The target is an XRE-family helix-turn-helix transcriptional regulator from Methylobacteriaceae, or possibly one domain of it: MTSEMVRAARMLLRWDQKDLAEASGIALSTIKRLETKPGPLGAHGATIQVLRLALEKAGVTFIEGDTCGVQIAAVRGQR

The starting binder is a nanobody, numbered sequentially along its chain: QVQLQESGGGLVQPGGSLRLSCAASGTLSSAYRQGWYRQAPGKERELVASILGENIIRYAESVEGRFTISRDNVKNTLYLQMNSLKPEDTAMYYCRDKRTDSWGQGTQVTVSS

Predicted starting complex, target first:
């Protein structure tokens, strides 16, 4: 999971960084630091897992492997 | 496109209570933030309260402890319970859904002796 994937997930949810901090329980300053440095998140595996779980609970799917990205399920009646 | 309609405003004396409702024409998804904003004449529209998920709630400092936001996911309705109303709470109150960045038409709240 990368800084870019986290930022993309937030953009799909229309969350600001404070929203992510509140949803994950991770300090806002930590979110800002993690999103500033490109590439793999510079954090302990537990922090990465908490961040992933918060975004997945909101409906985000992370695509990792030979291809990478993020997606969300469409809300019914929305195009 | 979600259409939002506010109701429940009116004239009330200081110390009184009102409950605002915002009925949505579609799903108010808990993955996105919904909120109440207000605008008094000659002032900028300001956040009053917003909710994300079940329990991630923000209040303006001026209303904290007096106002309570909630959402009914079955009825697709957002609520604002306003207690201990003060004259400075007088404003047009608007509902917002951040998923489509939709706004309602507003409901007037007037707190006057």
């Amino acid at each position: 999971m990368t800084s870019e994937m986290v930022r993309a997930a937030r953009m799909l949810l229309r969350w600001d960084q404070k929203d992510l901090a509140e949803a994950s329980g991770i300090a806002l300053s930590t979110i800002k630091r993690l999103e500033t440095k490109p590439g793999p998140l510079g954090a302990h595996g537990a922090t990465i897992q908490v961040l992933r779980l918060a975004l997945e609970k909101a409906g985000v799917t992370f695509i990792e492997g030979d291809t990478c990205g993020v997606q969300i399920a469409a809300v019914r009646g929305q195009r | 496109q979600v259409q939002l309609q506010e109701s429940g405003g009116g004239l009330v004396q200081p110390g009184g209570s009102l409950r605002l409702s915002c009925a949505a024409s579609g799903t108010l998804s808990s993955a996105y933030r919904q909120g109440w904003y207000r605008q008094a004449p000659g002032k900028e529209r300001e956040l009053v309260a917003s909710i994300l998920g079940e329990n991630i709630i923000r209040y303006a400092e001026s209303v904290e402890g007096r106002f309570t936001i909630s959402r009914d996911n079955v009825k697709n309705t957002l609520y604002l319970q306003m207690n201990s109303l003060k004259p400075e709470d007088t404003a047009m109150y608007y509902c917002r859904d951040k998923r489509t960045d939709s706004w309602g038409q507003g409901t007037q709240v007037t707190v006057s002796s």

The site has an acidic helical face, where target Asp19 and Glu22 pair with binder Arg33 and Arg58. Nearby, the binder's CDR1 loop meets target Trp15, Ala58 and Val75, while CDR3 reaches target Arg14. All structures and outcomes here are computed predictions, not laboratory measurements. Each design modifies the incumbent, the best binder so far.

## Design 1

What happens with threonine in place of binder Ser29 and glutamate in place of Lys98?

Predicted affinity decreases, so the starting design stays. Ser29 rests against target Val75, and Lys98 hydrogen-bonds to the backbone of target Arg14. Glutamate cannot donate such a bond, which may matter, but the variant cannot be placed reliably.

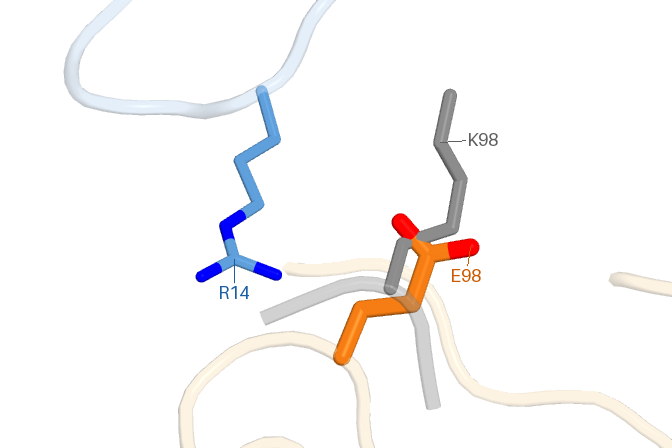
Glutamate in place of Lys98 near target Arg14, with the old side chain gray, the new orange and target residues blue. Each close-up shows one of several predicted models, with close polar atoms joined by dashes; some don't hold up in repeat predictions, and the text doesn't count them.

## Design 2

How does methionine in place of binder Arg58 fare, with glutamine in place of Arg99?

The pair is a predicted loss and is dropped. Arg58 forms salt bridges with target Asp16, Asp19 and Glu22, while Arg99 contacts target Arg14 and Val75. No dependable arrangement emerges, possibly because neutral methionine cannot complement the acidic face.

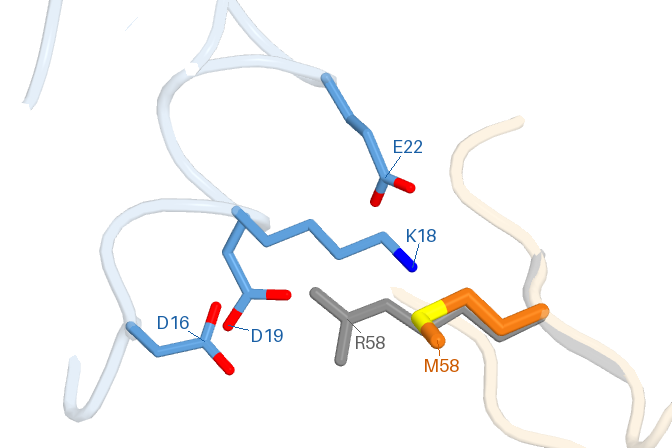
Methionine in place of Arg58, overlaid on the earlier pose, with target Asp16, Lys18, Asp19 and Glu22.

## Design 3

What does proline in place of binder Ala31 do?

It makes a poorer predicted binder of uncertain placement, and the incumbent stays. Ala31 touches target Ala58 and hydrogen-bonds through its backbone to target Trp15. Proline restricts the backbone and lacks an amide hydrogen, so it may disrupt that bond.

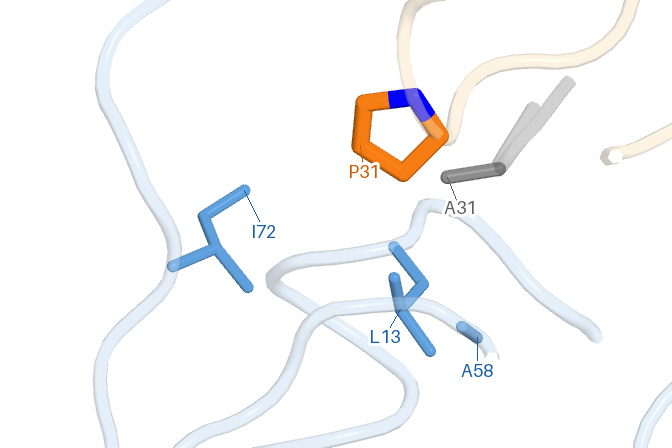
Proline in place of Ala31, with target Leu13, Ala58 and Ile72.

## Design 4

What follows from aspartate in place of binder Ser29 and alanine in place of Ile57?

The modelled interaction gets stronger, and both replacements carry forward. Position 29 trades contact with target Val75 for a salt bridge to target Arg76, although binder Arg99 loses its backbone bond to target Arg14. Position 57 makes no steady contact either way, so the charge pair is the likelier, unproven, cause.

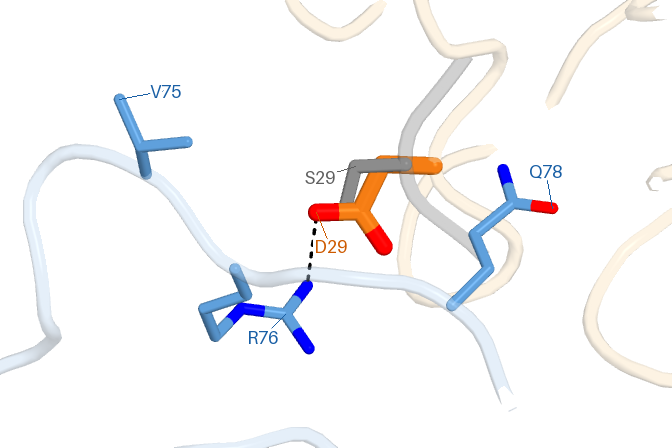
Aspartate in place of Ser29, with target Val75, Arg76 and Gln78.

## Design 5

What about arginine in place of binder Ser30 and serine in place of Asp101?

Predicted affinity decreases, and neither is kept. Position 30 has no lasting contact before or after. Ser101 hydrogen-bonds to target Arg14, which aspartate only grazes, so the contacts do not explain the loss.

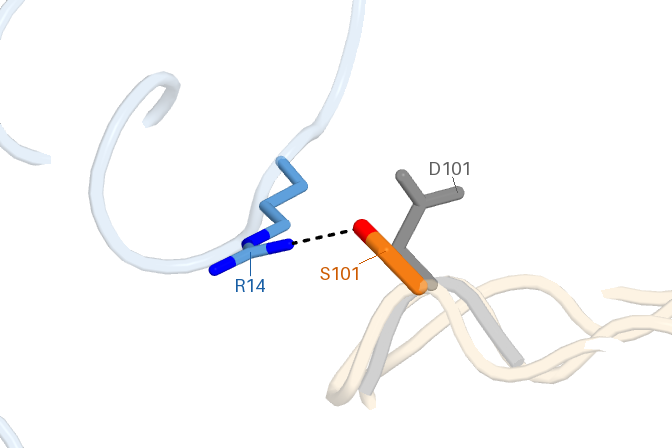
Serine in place of Asp101, with target Arg14.

## Design 6

How does the binder respond to tyrosine in place of Asp29 and serine in place of Ala31?

A large predicted gain makes this the incumbent. The pose shifts, and Tyr29 gives up the salt bridge to lie against target Ala74, Val75 and Arg76. Ser31 keeps the backbone bond to target Trp15, while its hydroxyl bonds to the backbones of target Ala58 and Val75.

Binder Thr27 now also engages target Arg76, and binder Ser30 pairs backbone to backbone with target Val75. A broad ring and a small hydroxyl plausibly secure this target loop together, though their shares cannot be separated here.

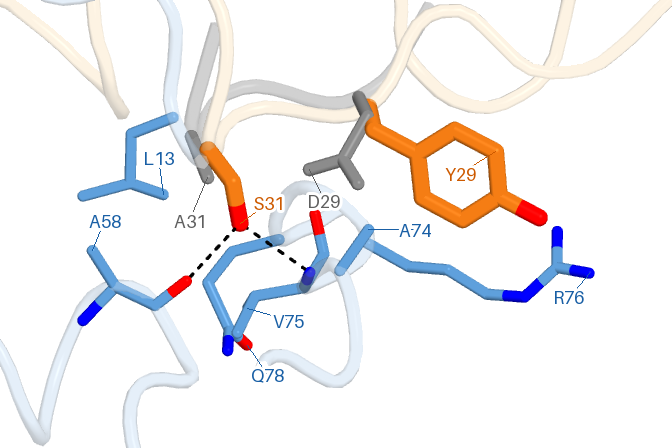
Tyrosine in place of Asp29 and serine in place of Ala31, with target Ala58, Ala74, Val75 and Arg76.

## Design 7

What comes of isoleucine in place of binder Ser30?

Predicted affinity increases, and isoleucine is kept. The serine hydroxyl's bond to target Val75 disappears, but the backbone pairing survives, and Ile30 nestles against target Val75, Arg76 and Gly77. That added packing apparently also outweighs two losses elsewhere: binder Arg58's salt bridge to target Asp16 and binder Asn73's packing against target Gln78.

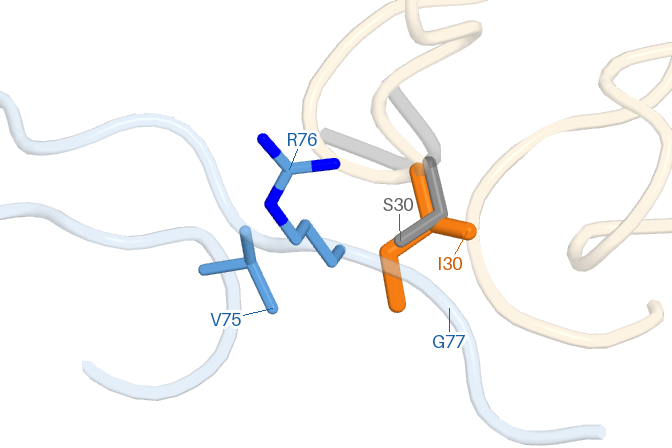
Isoleucine in place of Ser30, with target Val75, Arg76 and Gly77.

## Design 8

How does leucine in place of binder Ile56 compare?

Predicted affinity is essentially unchanged, so isoleucine stays. Both touch target Glu22, and leucine also reaches target Ala23. These similarly sized nonpolar side chains seem to serve about equally well against the helix.

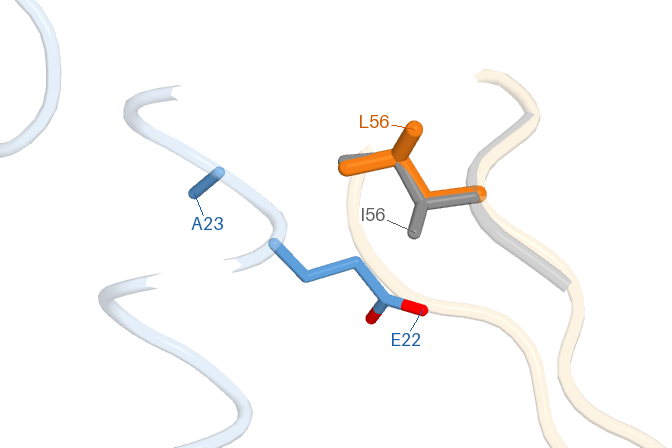
Leucine in place of Ile56, with target Glu22 and Ala23.

## Design 9

What happens with serine in place of binder Tyr29 and isoleucine in place of Ser31?

The modelled interaction gets much weaker, and the incumbent stands. The variant has no trustworthy pose. Serine lacks the ring that covers target Ala74 to Arg76, and isoleucine lacks the hydroxyl that bonds to target Ala58 and Val75. Either could be responsible.

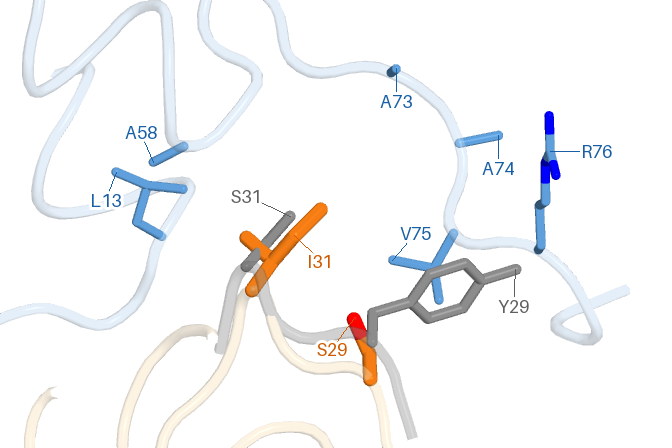
Serine in place of Tyr29 and isoleucine in place of Ser31, with target Leu13, Ala58 and Ala73 to Arg76.

## Design 10

What results from isoleucine in place of binder Ala57 and tyrosine in place of Thr100?

This is a better predicted binder and becomes the incumbent. Position 57 still has no steady contact, and Tyr100, like threonine, only brushes target Arg14. Elsewhere, binder Ile56 gains contact with target Ala23, and binder Glu54 loses a bond to the backbone of target Gln78. These contacts leave the gain largely unexplained.

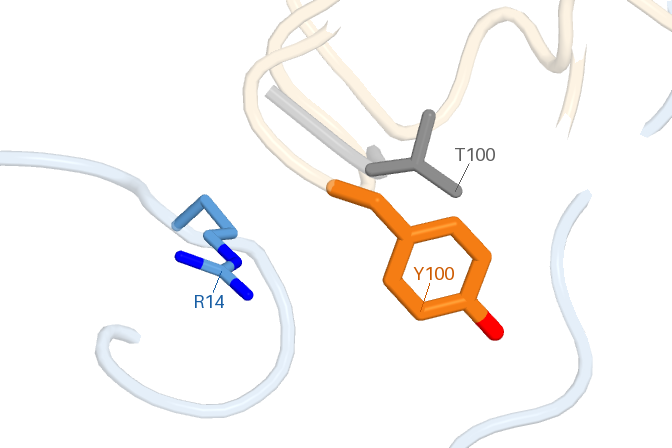
Tyrosine in place of Thr100, with target Arg14.

## Design 11

What does asparagine in place of binder Tyr29 do?

It brings a large predicted loss, so tyrosine stays. Where the ring spans target Ala74 to Arg76, asparagine hardly reaches Val75. Binder Thr27 lets go of target Arg76, and binder Ile30 loses its backbone pairing with target Val75. New contacts from binder Ser31 and Tyr32 do not compensate. This lone replacement suggests that the ring also holds its neighbors in position.

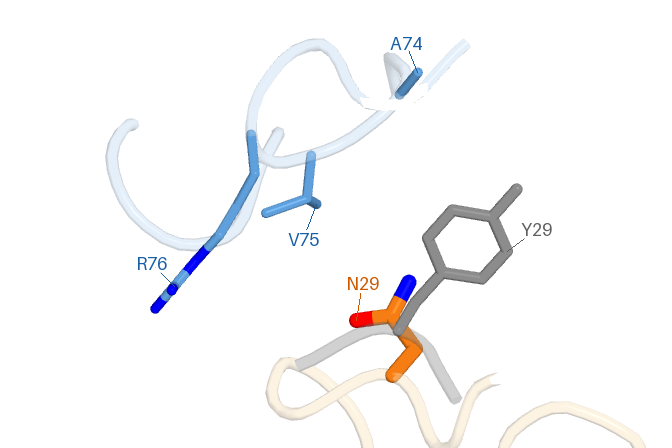
Asparagine in place of Tyr29, with target Ala74, Val75 and Arg76.

## Design 12

How do asparagine in place of binder Ile56 and lysine in place of Arg58 fare?

Predicted affinity decreases sharply, and both are dropped. Asn56 exchanges packing against target Glu22 and Ala23 for a hydrogen bond to Glu22. Lys58 retains the salt bridges to target Asp19 and Glu22 but no longer packs against target Lys18, whose like charge remains close. Binder Arg33 also loses its bridge to target Glu22. Preserving charge alone seems insufficient on this face.

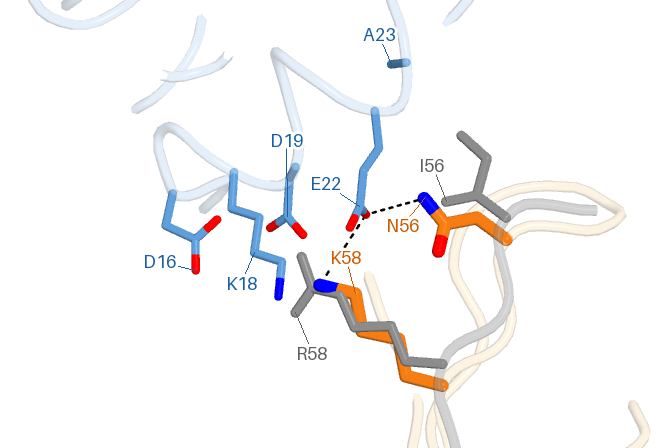
Asparagine in place of Ile56 and lysine in place of Arg58, with target Lys18, Asp19, Glu22 and Ala23.

## Design 13

What about threonine in place of binder Ser31 and leucine in place of Arg99?

The result is a far poorer predicted binder, and the incumbent remains. Thr31 keeps serine's hydrogen bonds and adds contact with target Ala74. Leu99 merely skims target Arg14, to which the incumbent's Arg99 again makes a backbone bond. Losing that bond may hurt, as may crowding by threonine's extra methyl group.

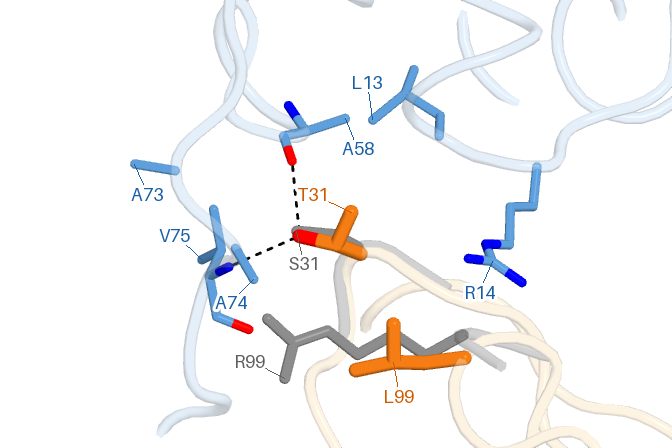
Threonine in place of Ser31 and leucine in place of Arg99, with target Arg14, Ala58, Ala74 and Val75.

## Design 14

What follows from leucine in place of binder Tyr29 and histidine in place of Leu52?

The modelled interaction gets far weaker, and neither carries forward. With no reliable pose, the cause is uncertain. Leucine may cover target Ala74 to Arg76 less well than tyrosine, and the more polar histidine may fit poorly where Leu52 meets target Trp15 and Asp19.

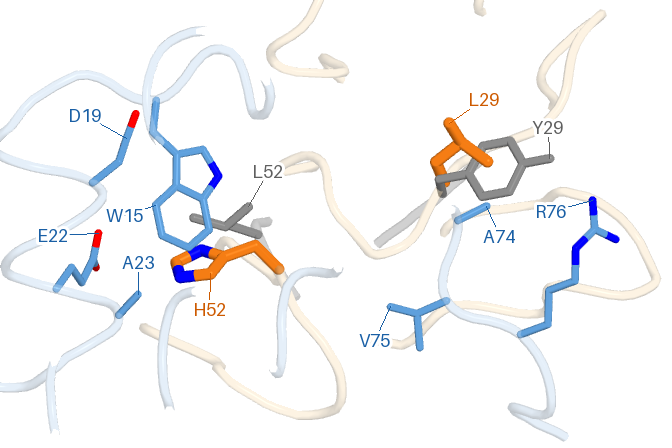
Leucine in place of Tyr29 and histidine in place of Leu52, with target Trp15, Asp19 and Ala74 to Arg76.

## Design 15

How does the binder respond to leucine in place of Ser31 and lysine in place of Arg58?

The predicted loss is large, and the incumbent holds. The variant cannot be positioned with confidence. Leucine adds bulk and cannot reproduce serine's hydroxyl bonds to target Ala58 and Val75. Lysine could still pair with target Asp19 and Glu22, and its own effect is not isolated.

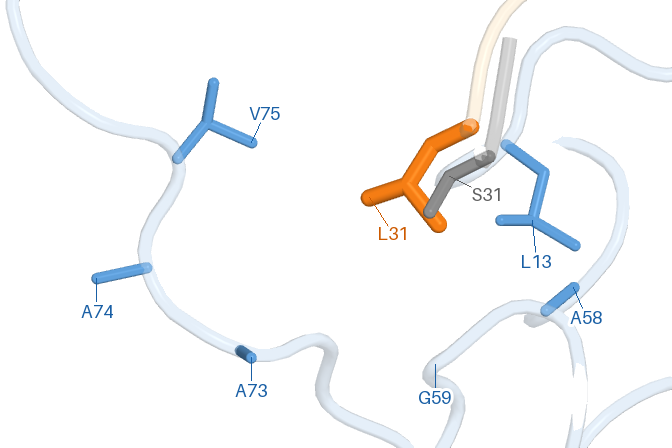
Leucine in place of Ser31, with target Leu13, Ala58, Gly59 and Ala73 to Val75.

## Design 16

What comes of aspartate in place of both binder Tyr29 and Arg58?

Predicted affinity decreases greatly, and the design is set aside. No convincing pose emerges. Position 29 loses the ring that lies along target Ala74 to Arg76, while position 58 turns negative and would probably repel its former partners, target Asp19 and Glu22.

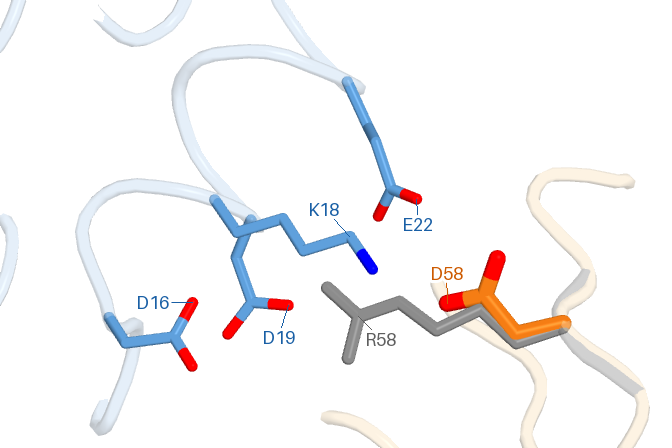
Aspartate in place of Arg58, overlaid on the earlier pose, with target Asp16, Lys18, Asp19 and Glu22.

## What the target wants

The best overall is design 10, a far better predicted binder than the start, with a confidently modelled interface. It carries Tyr29, Ile30, Ser31 and Tyr100, with Ile57 restored: QVQLQESGGGLVQPGGSLRLSCAASGTLYISYRQGWYRQAPGKERELVASILGENIIRYAESVEGRFTISRDNVKNTLYLQMNSLKPEDTAMYYCRDKRYDSWGQGTQVTVSS

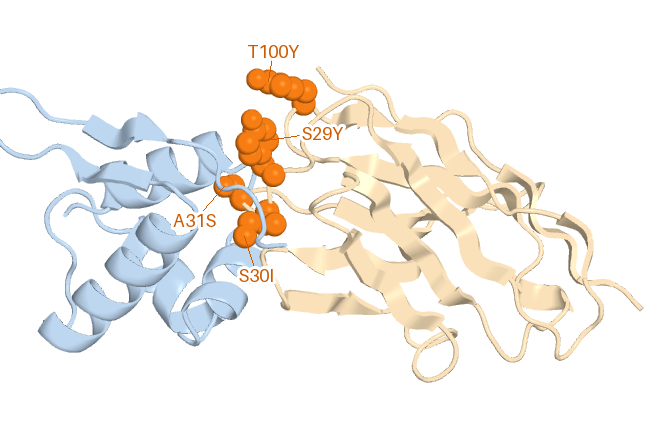
The final complex, with the target pale blue, the binder pale orange and side chains that differ from the start as orange spheres.

The predictions favor a CDR1 fitted closely to the target loop from Ala74 to Gly77. That means a broad aromatic ring at binder position 29, a nonpolar side chain such as isoleucine at 30, and a small hydrogen-bonding serine at 31.

On the helical face, they favor keeping binder Arg33 and Arg58 opposite target Asp19 and Glu22, flanked by binder Leu52 and either isoleucine or leucine at 56. Binder Arg99 adds a backbone bond to target Arg14, while Tyr100's contribution is unclear.

The predictions argue against asparagine at binder position 29 and proline at 31. Less certainly, because those replacements come in pairs, they also disfavor other nonaromatic residues at 29, larger side chains at 31, polar ones at 52 or 56, and giving up arginine at 58 or 99.